Interviewer: The surface this nanobody covers is a stretch of beta strand and its neighbouring helices on a bacterial GIY-YIG nuclease family protein.

The target is: MSKTWYLYILECAGGRLYTGIALDVEARYKAHAEGRGAKFTRSFPPSRVVLVQSFPNRSEASKAEHALKQLSPAEKRKLAET

The starting binder is: EVQLVESGGGVVQPGGSLRLSCAASGFTISKVAMYWYRQAAGIERELIASILSGGRILYVDSVKGRFTISRDNSENTMYLQMNSLRAEDTGLYYCARNRPYPGTRLSDYLYWGQGTLVTVSS

Predicted starting complex, target first:
Amino acid sequence: MSKTWYLYILECAGGRLYTGIALDVEARYKAHAEGRGAKFTRSFPPSRVVLVQSFPNRSEASKAEHALKQLSPAEKRKLAET
Amino acid sequence: EVQLVESGGGVVQPGGSLRLSCAASGFTISKVAMYWYRQAAGIERELIASILSGGRILYVDSVKGRFTISRDNSENTMYLQMNSLRAEDTGLYYCARNRPYPGTRLSDYLYWGQGTLVTVSS
Repeated sequence: MSKTWYLYILECAGGRLYTGIALDVEARYKAHAEGRGAKFTRSFPPSRVVLVQSFPNRSEASKAEHALKQLSPAEKRKLAET
Repeated sequence: EVQLVESGGGVVQPGGSLRLSCAASGFTISKVAMYWYRQAAGIERELIASILSGGRILYVDSVKGRFTISRDNSENTMYLQMNSLRAEDTGLYYCARNRPYPGTRLSDYLYWGQGTLVTVSS
């Protein structure tokens, strides 16, 4: 029985966006905010979560993450705003 | 304002069928990811089915082949057709959609309906 995986987008310093997947977005956000998350978010700290999407397993979340990372910042913001 | 109203729950015997509806207002369902979750007593809500904004449909293994998610864009309504129901399908069924600019708490990630109760018992 698989756990729900989440795809999330963070708004970060300089208007930059970070995309990731996690089982626990709250915990992952805290890690990013405290400088323990990723190299990108250490350089550009997050200020908020702008999108969360749910997936039935890691594989589907990973496919969605890969696809999302191909989008421009403007396209990602449009998705987060709908 | 965003509203989601579930309906169609009830009591059925094992092997029976129900069709749940999720009437949406305040947004266009074809433009966002929509979800069905369920909650059995004493358990956290679990995702059971998704329909993504592009129309791709995903199910958890426990319902695959038995449940069918669909939507009627002209009625702005999502459906869950539940066939071959089992006792373990008993629970409160919620529809949900992504929330734009959620907070950092799990309760803020999605808009939720109030739920509709499904009871499978002989």

How do they meet?

Designer: The binder's CDR3 loop reaches target Val25, Tyr29 and the strand around Val50, while its framework and CDR2 cover target Ser54 to Glu60. All structures and outcomes here are computed, not measured. Numbering is sequential along each chain, not by antibody convention. Each mutant alters the best binder so far, the reference, and is compared with it.

Interviewer: What do Tyr35→Glu and Tyr59→Trp do?

Designer: Predicted binding is weaker. Binder Tyr35 rests on target Ser54 and hydrogen-bonds to its backbone, while binder Tyr59 only grazes target Pro56. The mutant cannot be placed reliably, so its contacts are unknown.

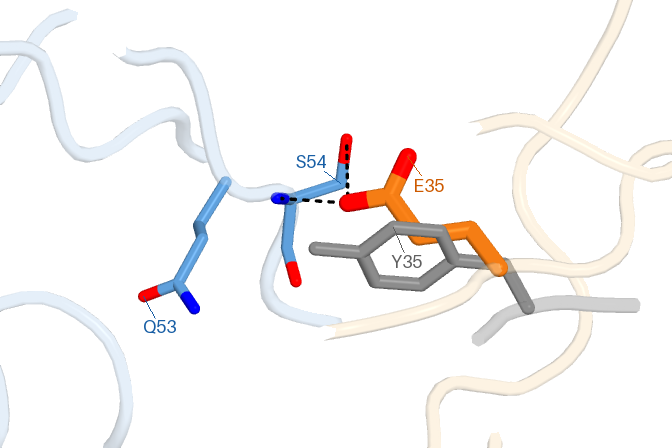
Tyr35→Glu is shown with the old side chain gray, the new one orange, and target Gln53 and Ser54 blue. These views use one predicted model apiece and draw its polar contacts as dashes; the description keeps to bonds found in a majority of the models.

Interviewer: And Tyr35→Phe with Tyr101→Leu?

Designer: The predicted effect is negative, with no dependable pose. Binder Tyr101 lies against target Arg48, Val50 and Glu81, hydrogen-bonding to the last two. Both mutations remove a hydroxyl, which may cost polar contacts.

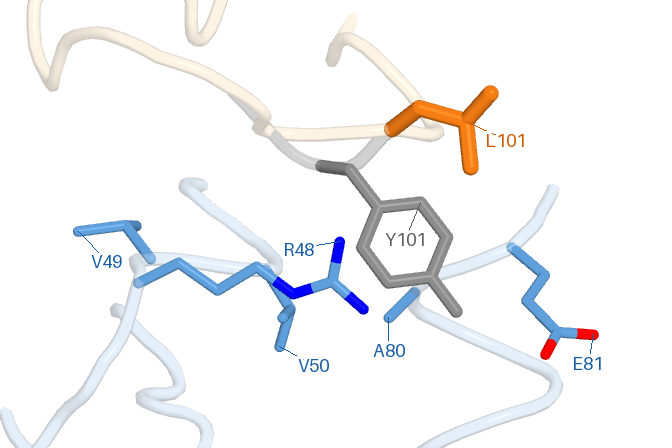
Tyr101→Leu is overlaid on the reference pose beside target Arg48, Val50 and Glu81.

Interviewer: What about Leu58→Gly with Tyr101→Thr?

Designer: Predicted affinity is lower. Binder Leu58 covers target Phe55, Pro56 and Glu60, and glycine has no side chain to do so. Lost packing at either position is plausible, though the new arrangement is uncertain.

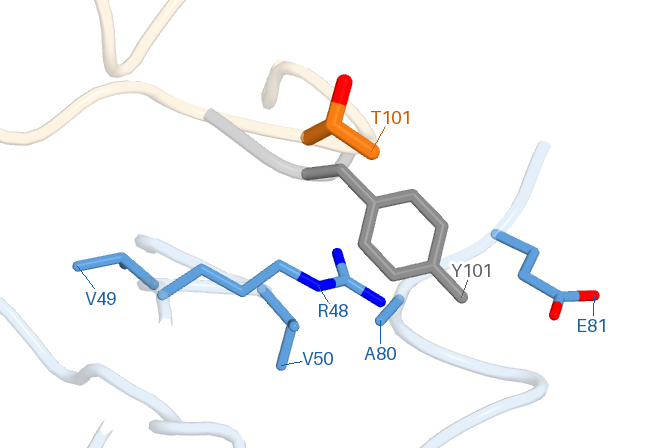
Tyr101→Thr appears with target Arg48, Val50 and Glu81.

Interviewer: How do Tyr59→Met and Arg97→Leu fare?

Designer: This mutant is inferior by the score and has no trustworthy pose. Binder Arg97 hydrogen-bonds to the backbone of target Thr82, which a leucine side chain cannot do.

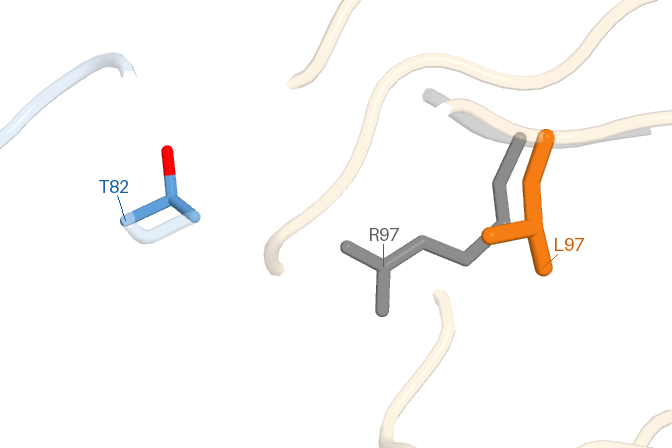
Arg97→Leu is drawn beside target Thr82.

Interviewer: And Leu58→Tyr with Pro100→His?

Designer: It is expected to be a weaker binder. Binder Pro100 sits against target Glu81. Histidine might loosen CDR3, or tyrosine might crowd target Phe55, but no reliable structure settles this.

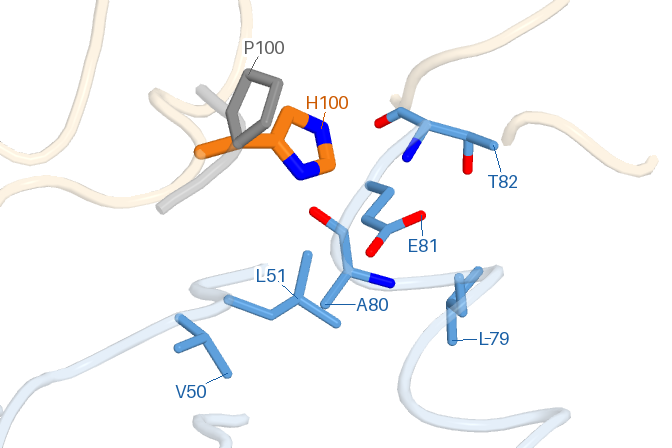
Pro100→His is shown near target Val50, Leu51 and Glu81.

Interviewer: What happens with Leu52→Asn and Pro102→Val?

Designer: Predicted binding is about the same, so the starting design remains the reference. Binder position 52 loses its hold on target Phe55, and binder position 102 keeps target Val49 but gives up Val50 and Leu51. Those contacts appear dispensable in this pairing.

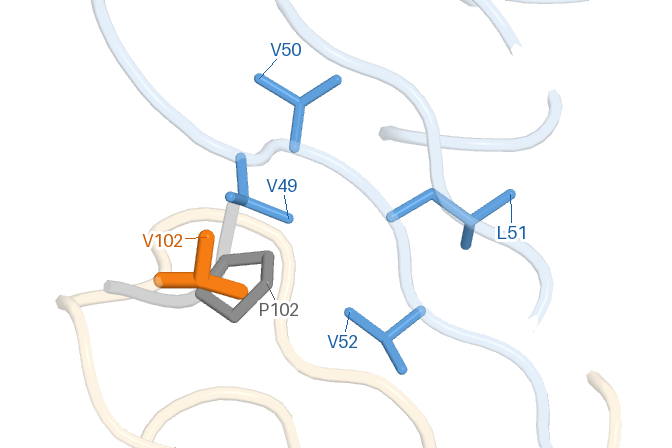
Pro102→Val appears along target Val49 to Val52.

Interviewer: And Pro102→Gly with Tyr109→Phe?

Designer: Predicted affinity is much lower, and the placement is unresolved. Binder Tyr109 touches target Val25 and Val52 and hydrogen-bonds to the Glu26 backbone. Phenylalanine lacks the hydroxyl, and glycine here may make the loop too flexible.

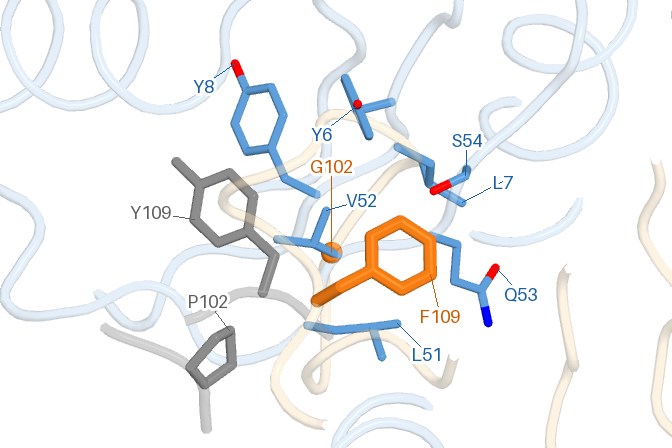
Pro102→Gly and Tyr109→Phe are overlaid on the reference pose with target Tyr6, Leu51 and Val52.

Interviewer: What of Tyr35→Asn with Tyr101→Trp?

Designer: The predicted effect is negative. The original tyrosines' contacts with target Ser54 and Glu81 may be disturbed, but the mutant's pose is too uncertain to tell.

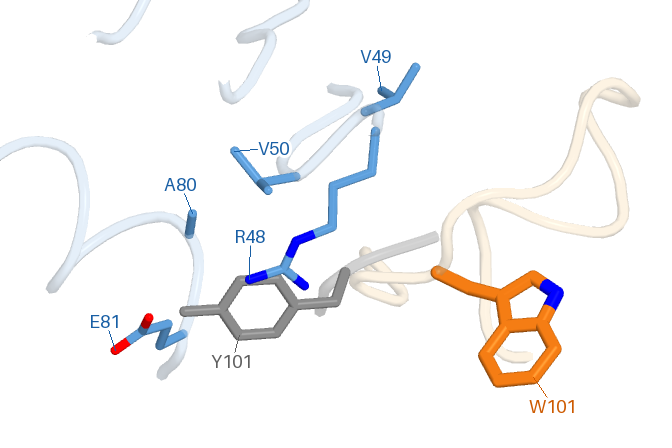
Tyr101→Trp is drawn with target Arg48, Val50 and Glu81.

Interviewer: And Tyr35→His with Tyr59→Trp?

Designer: Predicted binding is weaker, and the reference stands. No clear pose shows what happens at target Ser54 and Pro56. Both mutants with binder Trp59 also change position 35, so the blame cannot be divided.

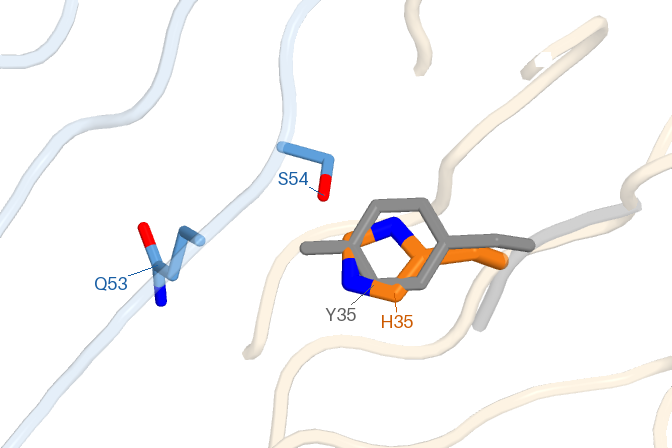
Tyr35→His appears beside target Gln53 and Ser54.

Interviewer: How about Thr104→Gly with Leu110→Phe?

Designer: Predicted binding is much stronger, and this becomes the reference. Binder Leu110 has no steady contact, whereas phenylalanine reaches target Val52, a suitable hydrophobic partner. Binder position 104 stops leaning on target Tyr29 and just brushes Glu26.

CDR3 seems to resettle: binder Asn98 gains a hydrogen bond to the target Val50 backbone and binder Pro100 meets that valine, while binder Tyr101 and Pro102 shed some packing. Either mutation could drive the gain.

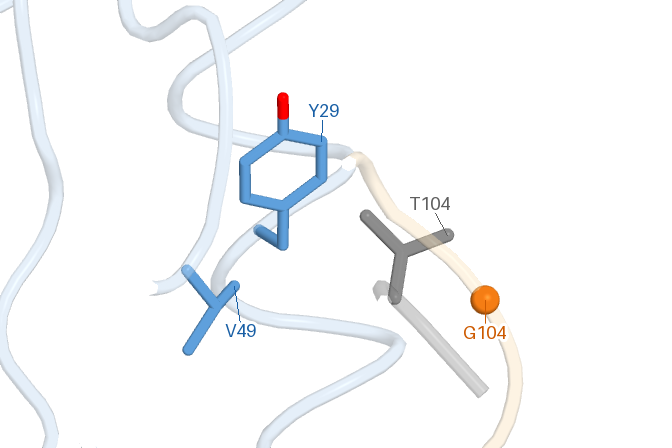
Thr104→Gly is shown with target Tyr29 and Val49.

Interviewer: What do Lys31→Asp and Tyr109→Asn do?

Designer: The predicted effect is positive, and both carry forward. Binder Asn109 gives up target Val25 but keeps Val49 and Val52, adding a hydrogen bond to the Val49 backbone. A short amide suits exposed strand backbone. Binder Asp31 settles against target Thr82, which lysine only skims, and binder Leu106 gains target Val25 and Glu26.

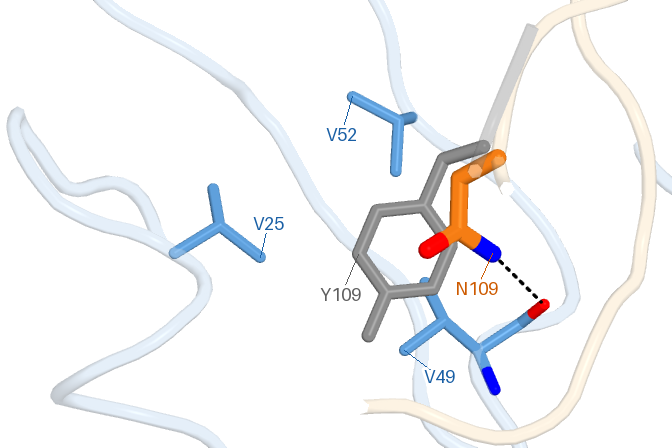
Tyr109→Asn appears among target Val25, Val49 and Val52.

Interviewer: And Ser50→Phe with Gly104→Lys?

Designer: This is expected to be a far weaker binder. Binder Ser50 lies just within reach of target Ser54, as binder Gly104 does of target Glu26 and Tyr29. Large replacements may not fit, though there is no firm pose to confirm that.

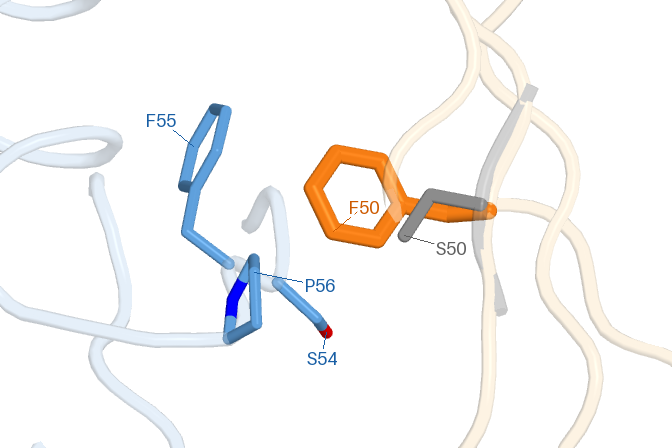
Ser50→Phe is overlaid on the reference pose near target Ser54, Phe55 and Pro56.

Interviewer: What about Gly104→Thr with Leu106→His?

Designer: By the score, it is far inferior. Binder Leu106 contacts target Tyr6, Val25, Glu26 and Val52, while histidine keeps only Tyr6. Threonine presses on target Glu26 and Tyr29, and binder Asn98 and Pro100 let go of target Val50. This partial return to the starting contacts suggests that position 104 steers the loop, although histidine may share the cost.

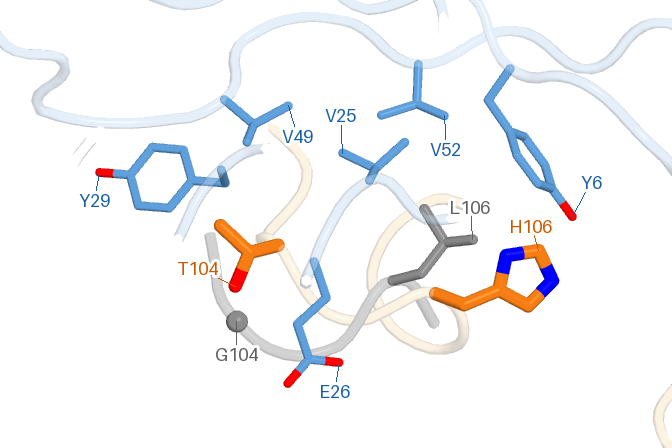
Leu106→His and Gly104→Thr are drawn with target Tyr6, Glu26 and Tyr29.

Interviewer: And Asp31→His with Tyr35→Gln?

Designer: Predicted affinity is higher, making this the reference. The mutated residues' own contacts don't explain it: binder His31 leaves target Thr82, and binder Gln35 retains only a faint touch on target Ser54.

The gain may be indirect. Binder Ser50 and Asn98 form new hydrogen bonds to the backbones of target Ser54 and Ala80, respectively, although binder Leu106 loses target Val25 and Glu26. Tyr35 is thus replaceable in this version of the binder.

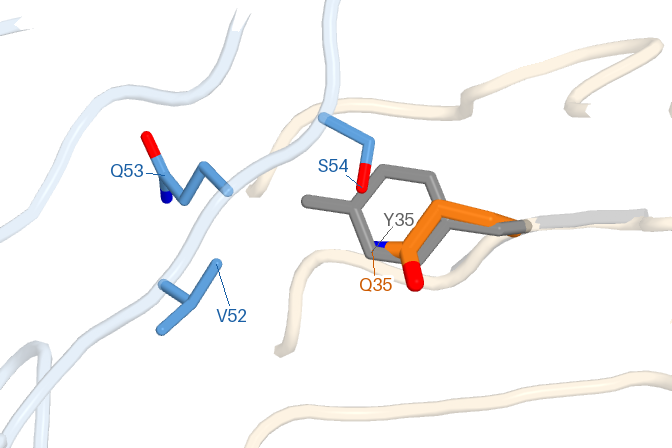
Tyr35→Gln appears beside target Val52, Gln53 and Ser54.

Interviewer: How do Gly103→Phe and Arg105→Tyr fare?

Designer: The predicted effect is strongly negative. Phenylalanine adds packing against target Tyr29 and Val49, but tyrosine forfeits binder Arg105's salt bridge to target Glu26. Binder Gly104 and Asn109 also lose their hydrogen bonds to target backbone. These polar losses probably outweigh the packing.

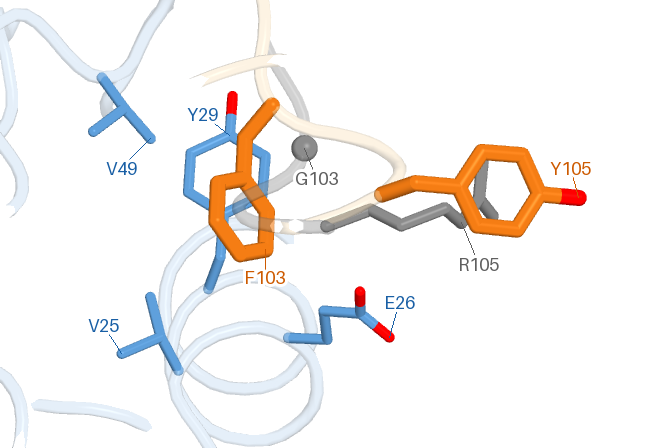
Gly103→Phe and Arg105→Tyr are shown with target Glu26, Tyr29 and Val49.

Interviewer: And Asn98→Leu with Arg105→Met?

Designer: Predicted binding is far weaker, with no credible pose. Binder Asn98 hydrogen-bonds to the backbones of target Val50, Val52 and Ala80. Nonpolar side chains can supply neither those bonds nor the salt bridge to target Glu26, and either loss could matter.

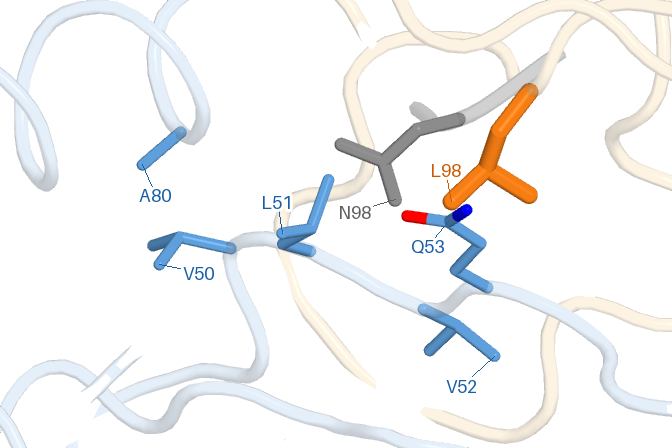
Asn98→Leu is drawn among target Val50, Val52 and Ala80.

Interviewer: Which design comes out best?

Designer: The one carrying Lys31→His, Tyr35→Gln, Thr104→Gly, Tyr109→Asn and Leu110→Phe. It is expected to be a much stronger binder than the start, and its interface is confidently modelled.

Its sequence is: EVQLVESGGGVVQPGGSLRLSCAASGFTISHVAMQWYRQAAGIERELIASILSGGRILYVDSVKGRFTISRDNSENTMYLQMNSLRAEDTGLYYCARNRPYPGGRLSDNFYWGQGTLVTVSS

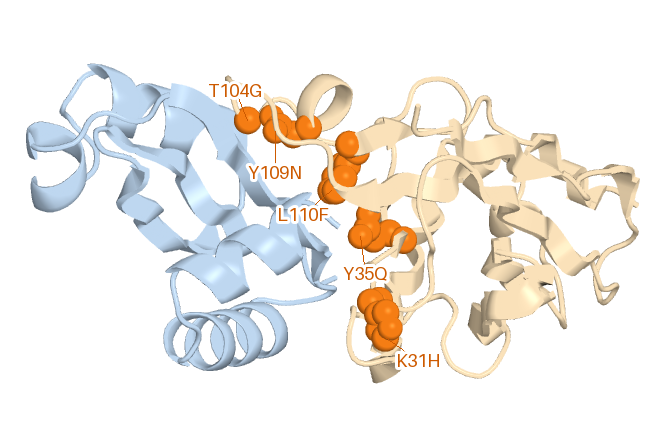
The final complex shows the target in pale blue, the binder in pale orange and the mutated side chains as orange spheres.

Interviewer: What does this target want from a binder?

Designer: The predictions favor short polar side chains that hydrogen-bond to its strand backbone, as binder Asn98, Asn109 and Ser50 do. Around these they favor hydrophobic cover: binder Phe110 on target Val52, binder Leu106 on target Tyr6, and binder Leu47 and Leu58 over target Phe55 and Pro56. Binder Arg105 and Arg56 supply positive charges for target Glu26 and Glu60, while binder Gly104 pairs backbone to backbone with target Glu26.

They disfavor added bulk at binder positions 50, 103 and 104, and replacing the amide at 98 or the charge at 105. Because the mutations come in pairs, each single-position preference remains an inference.